# Mutating a nanobody against a bacterial carboxymuconolactone decarboxylase family protein

Target sequence: MSTDPATPSSPRLNYREASPAAFTAMLALETAVRKTGLDPVLLDLVKLRASQINGCAFCIDMHVSDAKKKGENDRRLHLLPVWREVPHFFTPREQAALAWTESLTLISESHVPDEVYALASKEFSETELTNLTLAVVAINGWNRFSITFRAMPEPLEKQS

Starting nanobody sequence: EVQLLESGGGLVQPGGSLRLSCAASGRTTNFPLMAWFRQAPGKERELVSEISSDGDTDYADSVKGRFTISRDNSKNTLYLQMNSLKPEDTAVYYCNAIAIESLRFSYYWGQGTLVTVSS

This is the structural model for those sequences.
């Protein structure tokens, strides 16, 4: 493949090598999210939506791949950015989680309004909502590392 | 691609023992964490125990003192020794592993093995 200057060949900084402790801390947080028992299908949507808002190509690529491995429908993935326009594609619980994710990801603008909290409270217990919040924190953390240090998806070298 | 295959499940009476195994196949050299999860009918999947590549372990309170997790890194195999089994332990048990390559991580799940504890 080309080493053309317009085609980046490596990340800005390999943060796992630069600080194994920082990577280990993020992995521990990710593992804590896994331990909450929240539905992995729901978590894929949460992770993907946050990554879309933050514009993290590495994270979007990874979470689309993970969702498809679980049998996720391509149309749900394609329409996720505009989920409010297709409420019949997503359950009420998924819609509440997506609204929650968007509000938390954009927290400096949203301050998580009462109506978003009320909707979330209808679908999630206090424990579940706290765990969902942890999941949103985790993915936003990963987005920051990946965007800042320019983690790259694998090249388009093979046809599926 | 990593594949996880559980074995060792079955029907056992209360107070009995079972030993679960999970063989990891495929190309990989880095599983920093492996774990057993279980899912009872109508319940969400829950962590039973996990073990790091360095041998550090953690257990759900409900199984402490009765279950022992171990791993053989040379064979990429995970084990769960389950003693003093109770009806509440009835569930499908899933093997889980985290594989890491550079900055990318992936979770792998087995298909599960059924454990039934009944008199």
């Amino acid at each position: 493949m080309s080493t053309d200057p317009a085609t980046p060949s490596s990340p800005r900084l390999n943060y796992r090598e630069a600080s194994p402790a920082a990577f280990t801390a993020m992995l521990a947080l990710e593992t804590a999210v896994r331990k909450t028992g929240l539905d992995p299908v729901l978590l894929d949507l949460v992770k993907l939506r946050a990554s879309q808002i933050n514009g993290c190509a590495f994270c979007i690529d990874m979470h689309v791949s993970d969702a498809k491995k679980k049998g996720e429908n391509d149309r749900r993935l394609h329409l996720l950015p505009v989920w409010r326009e297709v409420p019949h594609f997503f359950t009420p619980r998924e819609q509440a989680a997506l609204a929650w994710t968007e509000s938390l990801t954009l927290i400096s603008e949203s301050h998580v309004p009462d109506e978003v909290y009320a909707l979330a409270s209808k679908e999630f217990s206090e424990t579940e909502l706290t765990n969902l919040t942890l999941a949103v924190v985790a993915i936003n953390g990963w987005n920051r590392f990946s965007i800042t240090f320019r983690a790259m998806p694998e090249p388009l070298e093979k046809q599926s | 691609e990593v594949q996880l295959l559980e074995s060792g499940g079955g029907l056992v009476q209360p107070g009995g023992s079972l030993r679960l195994s999970c063989a990891a196949s495929g190309r990989t050299t880095n599983f920093p964490l492996m774990a057993w999860f279980r899912q009872a009918p109508g319940k969400e999947r829950e962590l039973v125990s996990e073990i790091s590549s360095d041998g550090d372990t953690d257990y759900a309170d409900s199984v402490k003192g009765r279950f022992t997790i171990s791993r053989d890194n040379s064979k990429n195999t995970l084990y769960l020794q389950m003693n003093s089994l109770k009806p509440e332990d009835t569930a499908v048990y899933y093997c889980n592993a985290i594989a890491i390559e550079s900055l990318r991580f992936s979770y792998y799940w087995g298909q599960g093995t059924l454990v039934t504890v009944s008199s």

The site was largely helical. The nanobody's framework and CDR2 met target R34 and K35, while CDR3 reached across target F23, L27 and E30 toward R16, D61 and M62. Numbering is sequential along each chain, not an antibody scheme.

Nothing was measured: the structures and binding effects are a prediction model's informed guesses. Each design was built on, and compared with, the baseline, meaning the best sequence so far.

## E50K

The prediction for E50K was strongly unfavorable. In CDR2, E50 had formed salt bridges with target R34 and K35. Lysine presumably turned that attraction into repulsion, and the complex could not be modelled reliably.

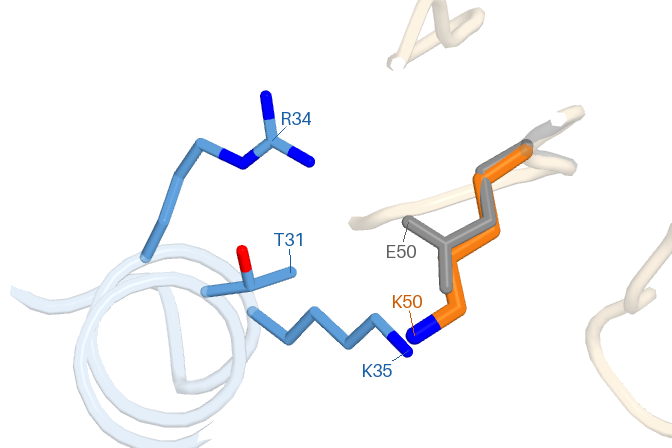
E50K overlaid on the baseline pose near T31, R34 and K35, with the old side chain gray, the new one orange and target residues blue. The close-ups each come from a single predicted structure, whose polar contacts are dashed; the text follows the consensus of the predictions, so the two can differ.

## I100Y

Incorporating I100Y reduced predicted affinity. In CDR3, I100 had rested against target F23 and L27. Tyrosine's placement was uncertain, but it may have been too bulky or polar for this hydrophobic patch.

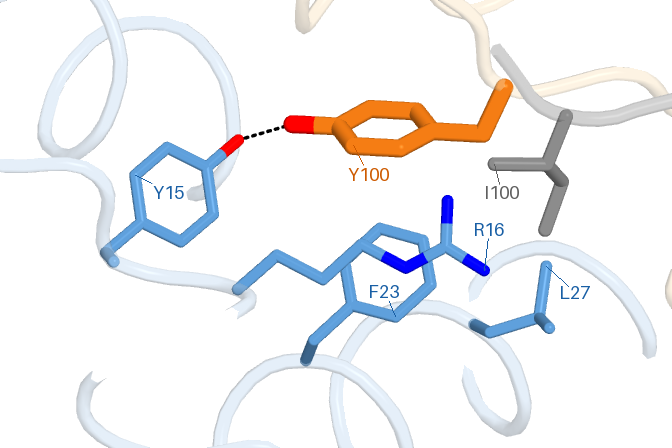
I100Y with target Y15, R16, F23 and L27.

## R104I/Y107V

With R104I/Y107V, binding would probably be compromised, the model suggested. Both sit in CDR3: R104 had paired with target D61 and lain against M62, while Y107 had hydrogen-bonded to target E30 and contacted R34. The replacements offered neither charge nor ring, but no dependable pose emerged, and their effects could not be separated.

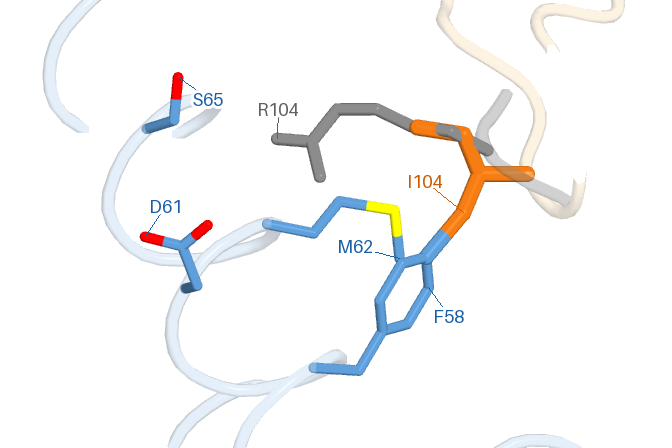
R104I with target F58, D61, M62 and S65.

## Y107R

In the computational screen, Y107R weakened binding sharply, leaving the binding mode unresolved. Arginine might have paired with target E30, but it removed the ring and probably brought positive charge too near target R34.

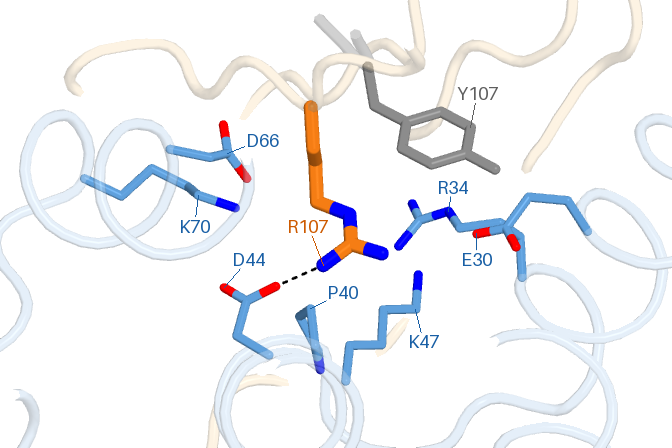
Y107R with target residues including E30, R34 and K47.

## I100L

I100L seemed to leave predicted affinity intact. Leucine kept target F23 and traded L27 for R16. Elsewhere, nanobody P32 picked up L27, and nanobody E1 formed a salt bridge with target K69. A similarly sized aliphatic residue apparently served as well, and the baseline retained isoleucine.

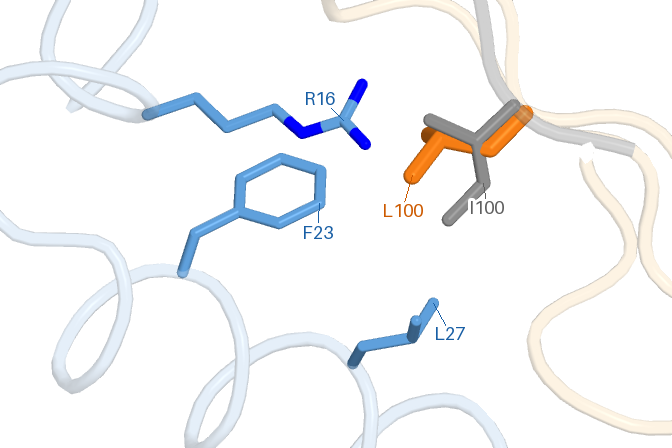
I100L with target R16, F23 and L27.

## R104K/F105K

The modelled effect of R104K/F105K was unfavorable, with no trustworthy pose. In CDR3, F105 had nestled against target E30, M62 and W142. Lysine preserved the charge at 104, so placing a charge in the ring's partly hydrophobic site was the likelier problem, although neither mutation was tried alone here.

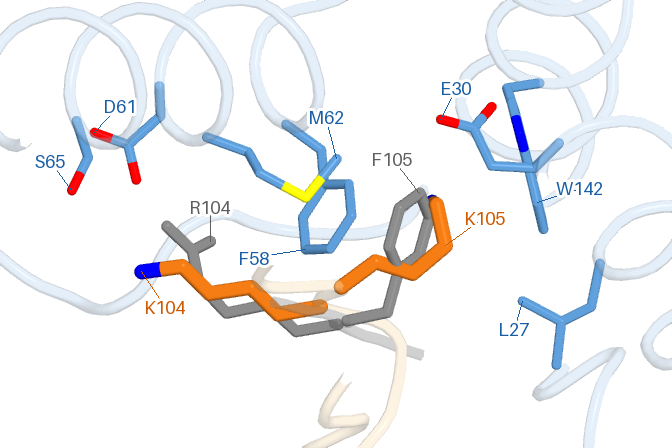
R104K/F105K with target residues including E30, D61, M62 and W142.

## E50R/S102A

Incorporating E50R/S102A greatly reduced predicted affinity, and the nanobody's position became uncertain. S102, in CDR3, had made a backbone hydrogen bond to target R16, which alanine could in principle keep. Given E50K, I suspected the charge reversal beside target R34 and K35.

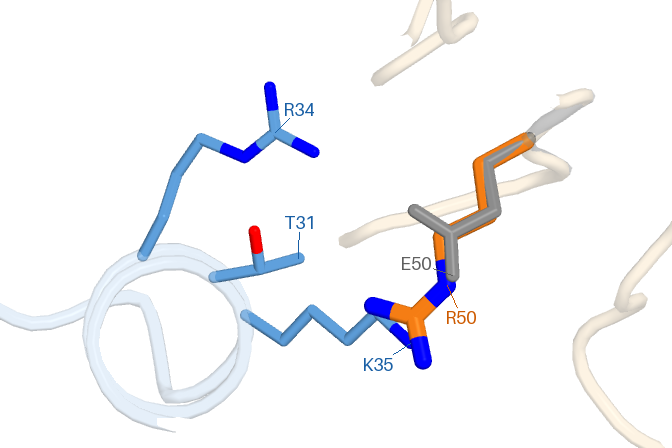
E50R overlaid on the baseline pose near target T31, R34 and K35.

## R104N/Y107R

R104N/Y107R was expected to compromise binding severely and gave no convincing complex. Asparagine could not maintain the salt bridge to target D61, but Y107R had been comparably damaging alone, so this said little about position 104.

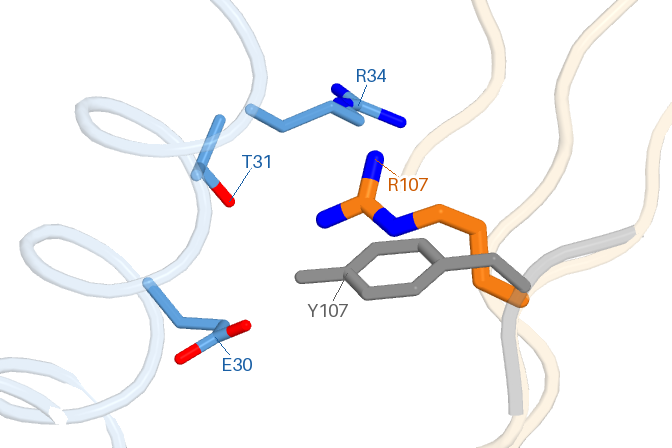
Y107R overlaid on the baseline pose near target E30, T31 and R34.

## L103G/R104S

The screen predicted much weaker binding for L103G/R104S. In CDR3, L103 had leaned on target Y15 and R16, with R104 reaching D61 and M62. Shortening both probably stripped away considerable contact surface, though no reliable pose was available to confirm it.

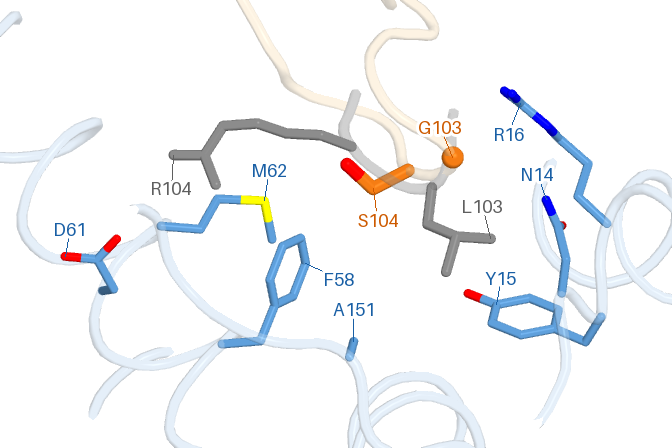
L103G/R104S with target residues including Y15, R16, D61 and M62.

## F105W/Y107F

F105W/Y107F seemed to enhance affinity in the model and became the baseline. Tryptophan retained target E30, M62 and W142 and added H63. F107 stayed against target E30 and R34 without the hydrogen bond, suggesting that the hydroxyl was dispensable. Nanobody L103 also gained target F58, and nanobody E1 touched target K69. The larger indole may have filled its site better, but the gain belonged to the pair.

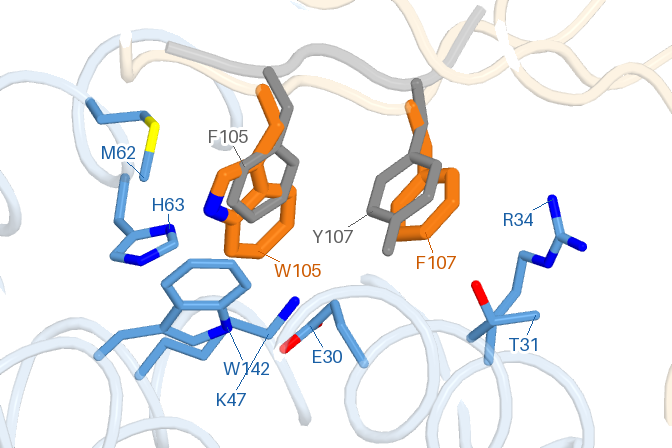
F105W/Y107F with target residues including E30, R34, M62, H63 and W142.

## I98L/S102G

The prediction for I98L/S102G was strongly favorable, and both mutations were carried forward. In CDR3, I98 only grazed target L27 in the baseline, and leucine made no persistent contact. G102 kept the backbone hydrogen bond to target R16. The contacts did not explain the gain; perhaps the loop adopted its bound shape more easily.

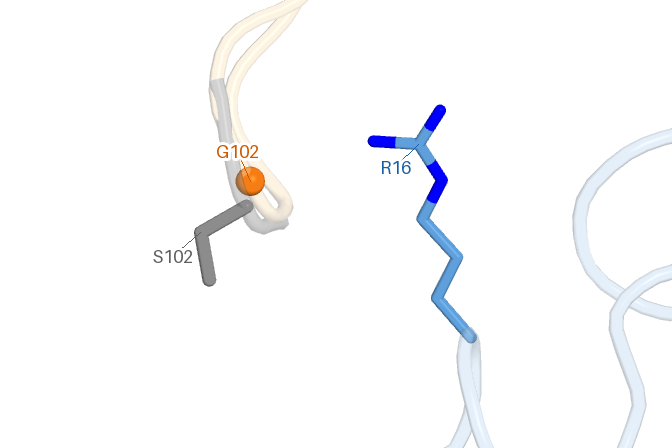
S102G with target R16.

## G102W/R104K

Incorporating G102W/R104K hardly altered predicted affinity, so the baseline stood. W102 preserved the backbone bond to target R16 and reached P11. K104 lay against target F58 and M62 without the D61 salt bridge. That bridge was apparently not essential here, although tryptophan may have compensated.

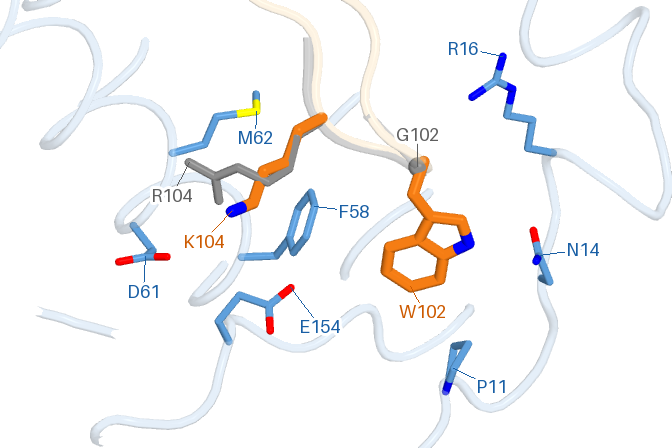
G102W/R104K with target residues including P11, R16, F58, D61 and M62.

## A35Q/W105Q

A35Q/W105Q was expected to compromise binding badly. In CDR1, Q35 pressed against target R34, which alanine had only brushed. Q105 kept target M62 and W142 but relinquished L27, E30 and H63. Despite new contacts elsewhere, nanobody F37 lost its contact with R34, E50 its salt bridge to R34, and L103 its contact with target R16. Crowding around R34, removal of the indole, or both could have been responsible.

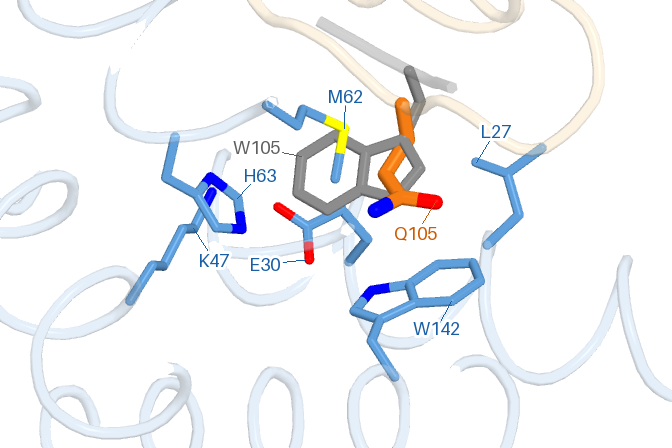
W105Q with target L27, E30, K47, M62, H63 and W142.

## A99V

In the screen, A99V was predicted to strengthen binding, and it joined the baseline. Neither residue at this CDR3 position touched the target consistently, so contacts offered no explanation. The β-branched valine may have steadied the loop.

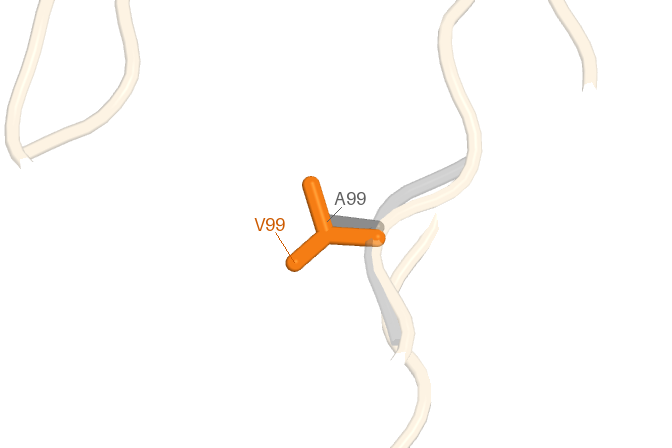
A99V, with no target residue close enough to be drawn.

## S53K/I100V

S53K/I100V seemed to leave computed affinity intact and was not retained. Position 53, in CDR2, made no lasting target contact as either serine or lysine. V100 held target F23 and L27 as isoleucine had, suggesting that a smaller aliphatic side chain sufficed.

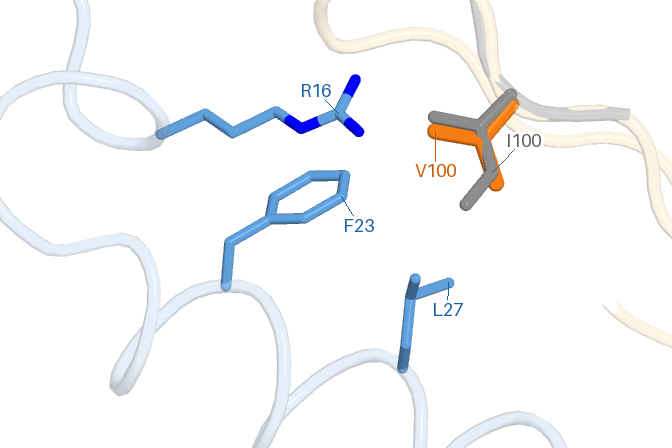
I100V with target R16, F23 and L27.

## The resulting nanobody

The best design carried I98L/A99V/S102G/F105W/Y107F. Its interface was modelled confidently, and its predicted binding was far better than the starting nanobody's.

Final sequence: EVQLLESGGGLVQPGGSLRLSCAASGRTTNFPLMAWFRQAPGKERELVSEISSDGDTDYADSVKGRFTISRDNSKNTLYLQMNSLKPEDTAVYYCNALVIEGLRWSFYWGQGTLVTVSS

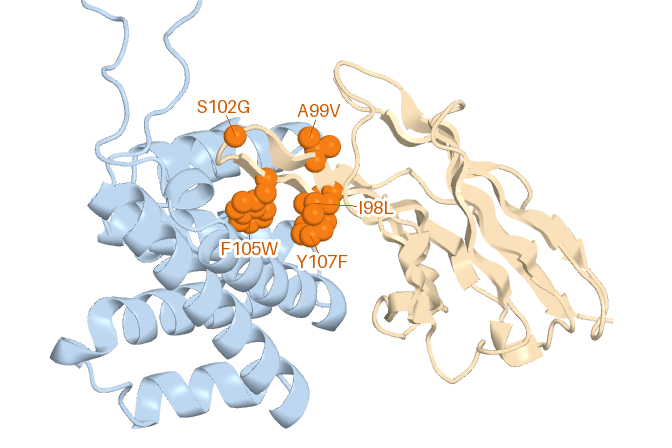
The whole complex, with the target pale blue, the nanobody pale orange and side chains that differ from the start as orange spheres.

## What the predictions favored

Against target R34 and K35, the predictions favored an acidic residue at nanobody position 50, supported by F37, L47 and N96. Target F23 and L27 suited an aliphatic residue at 100. The best designs placed tryptophan at 105, among target L27, E30, M62, H63 and W142, and phenylalanine at 107, against target R34.

Nanobody L103 and a long basic residue at 104 covered target Y15, R16, F58 and M62, while 102 bonded to R16 through its backbone. Valine at 99, and leucine at 98 together with glycine at 102, were favored without adding direct contacts.

The predictions argued against positive charge at 50 or 107 and tyrosine at 100. Less certainly, because these mutations came in pairs, they also disfavored replacing the ring at 105 with a flexible polar side chain or shortening 103 and 104 together.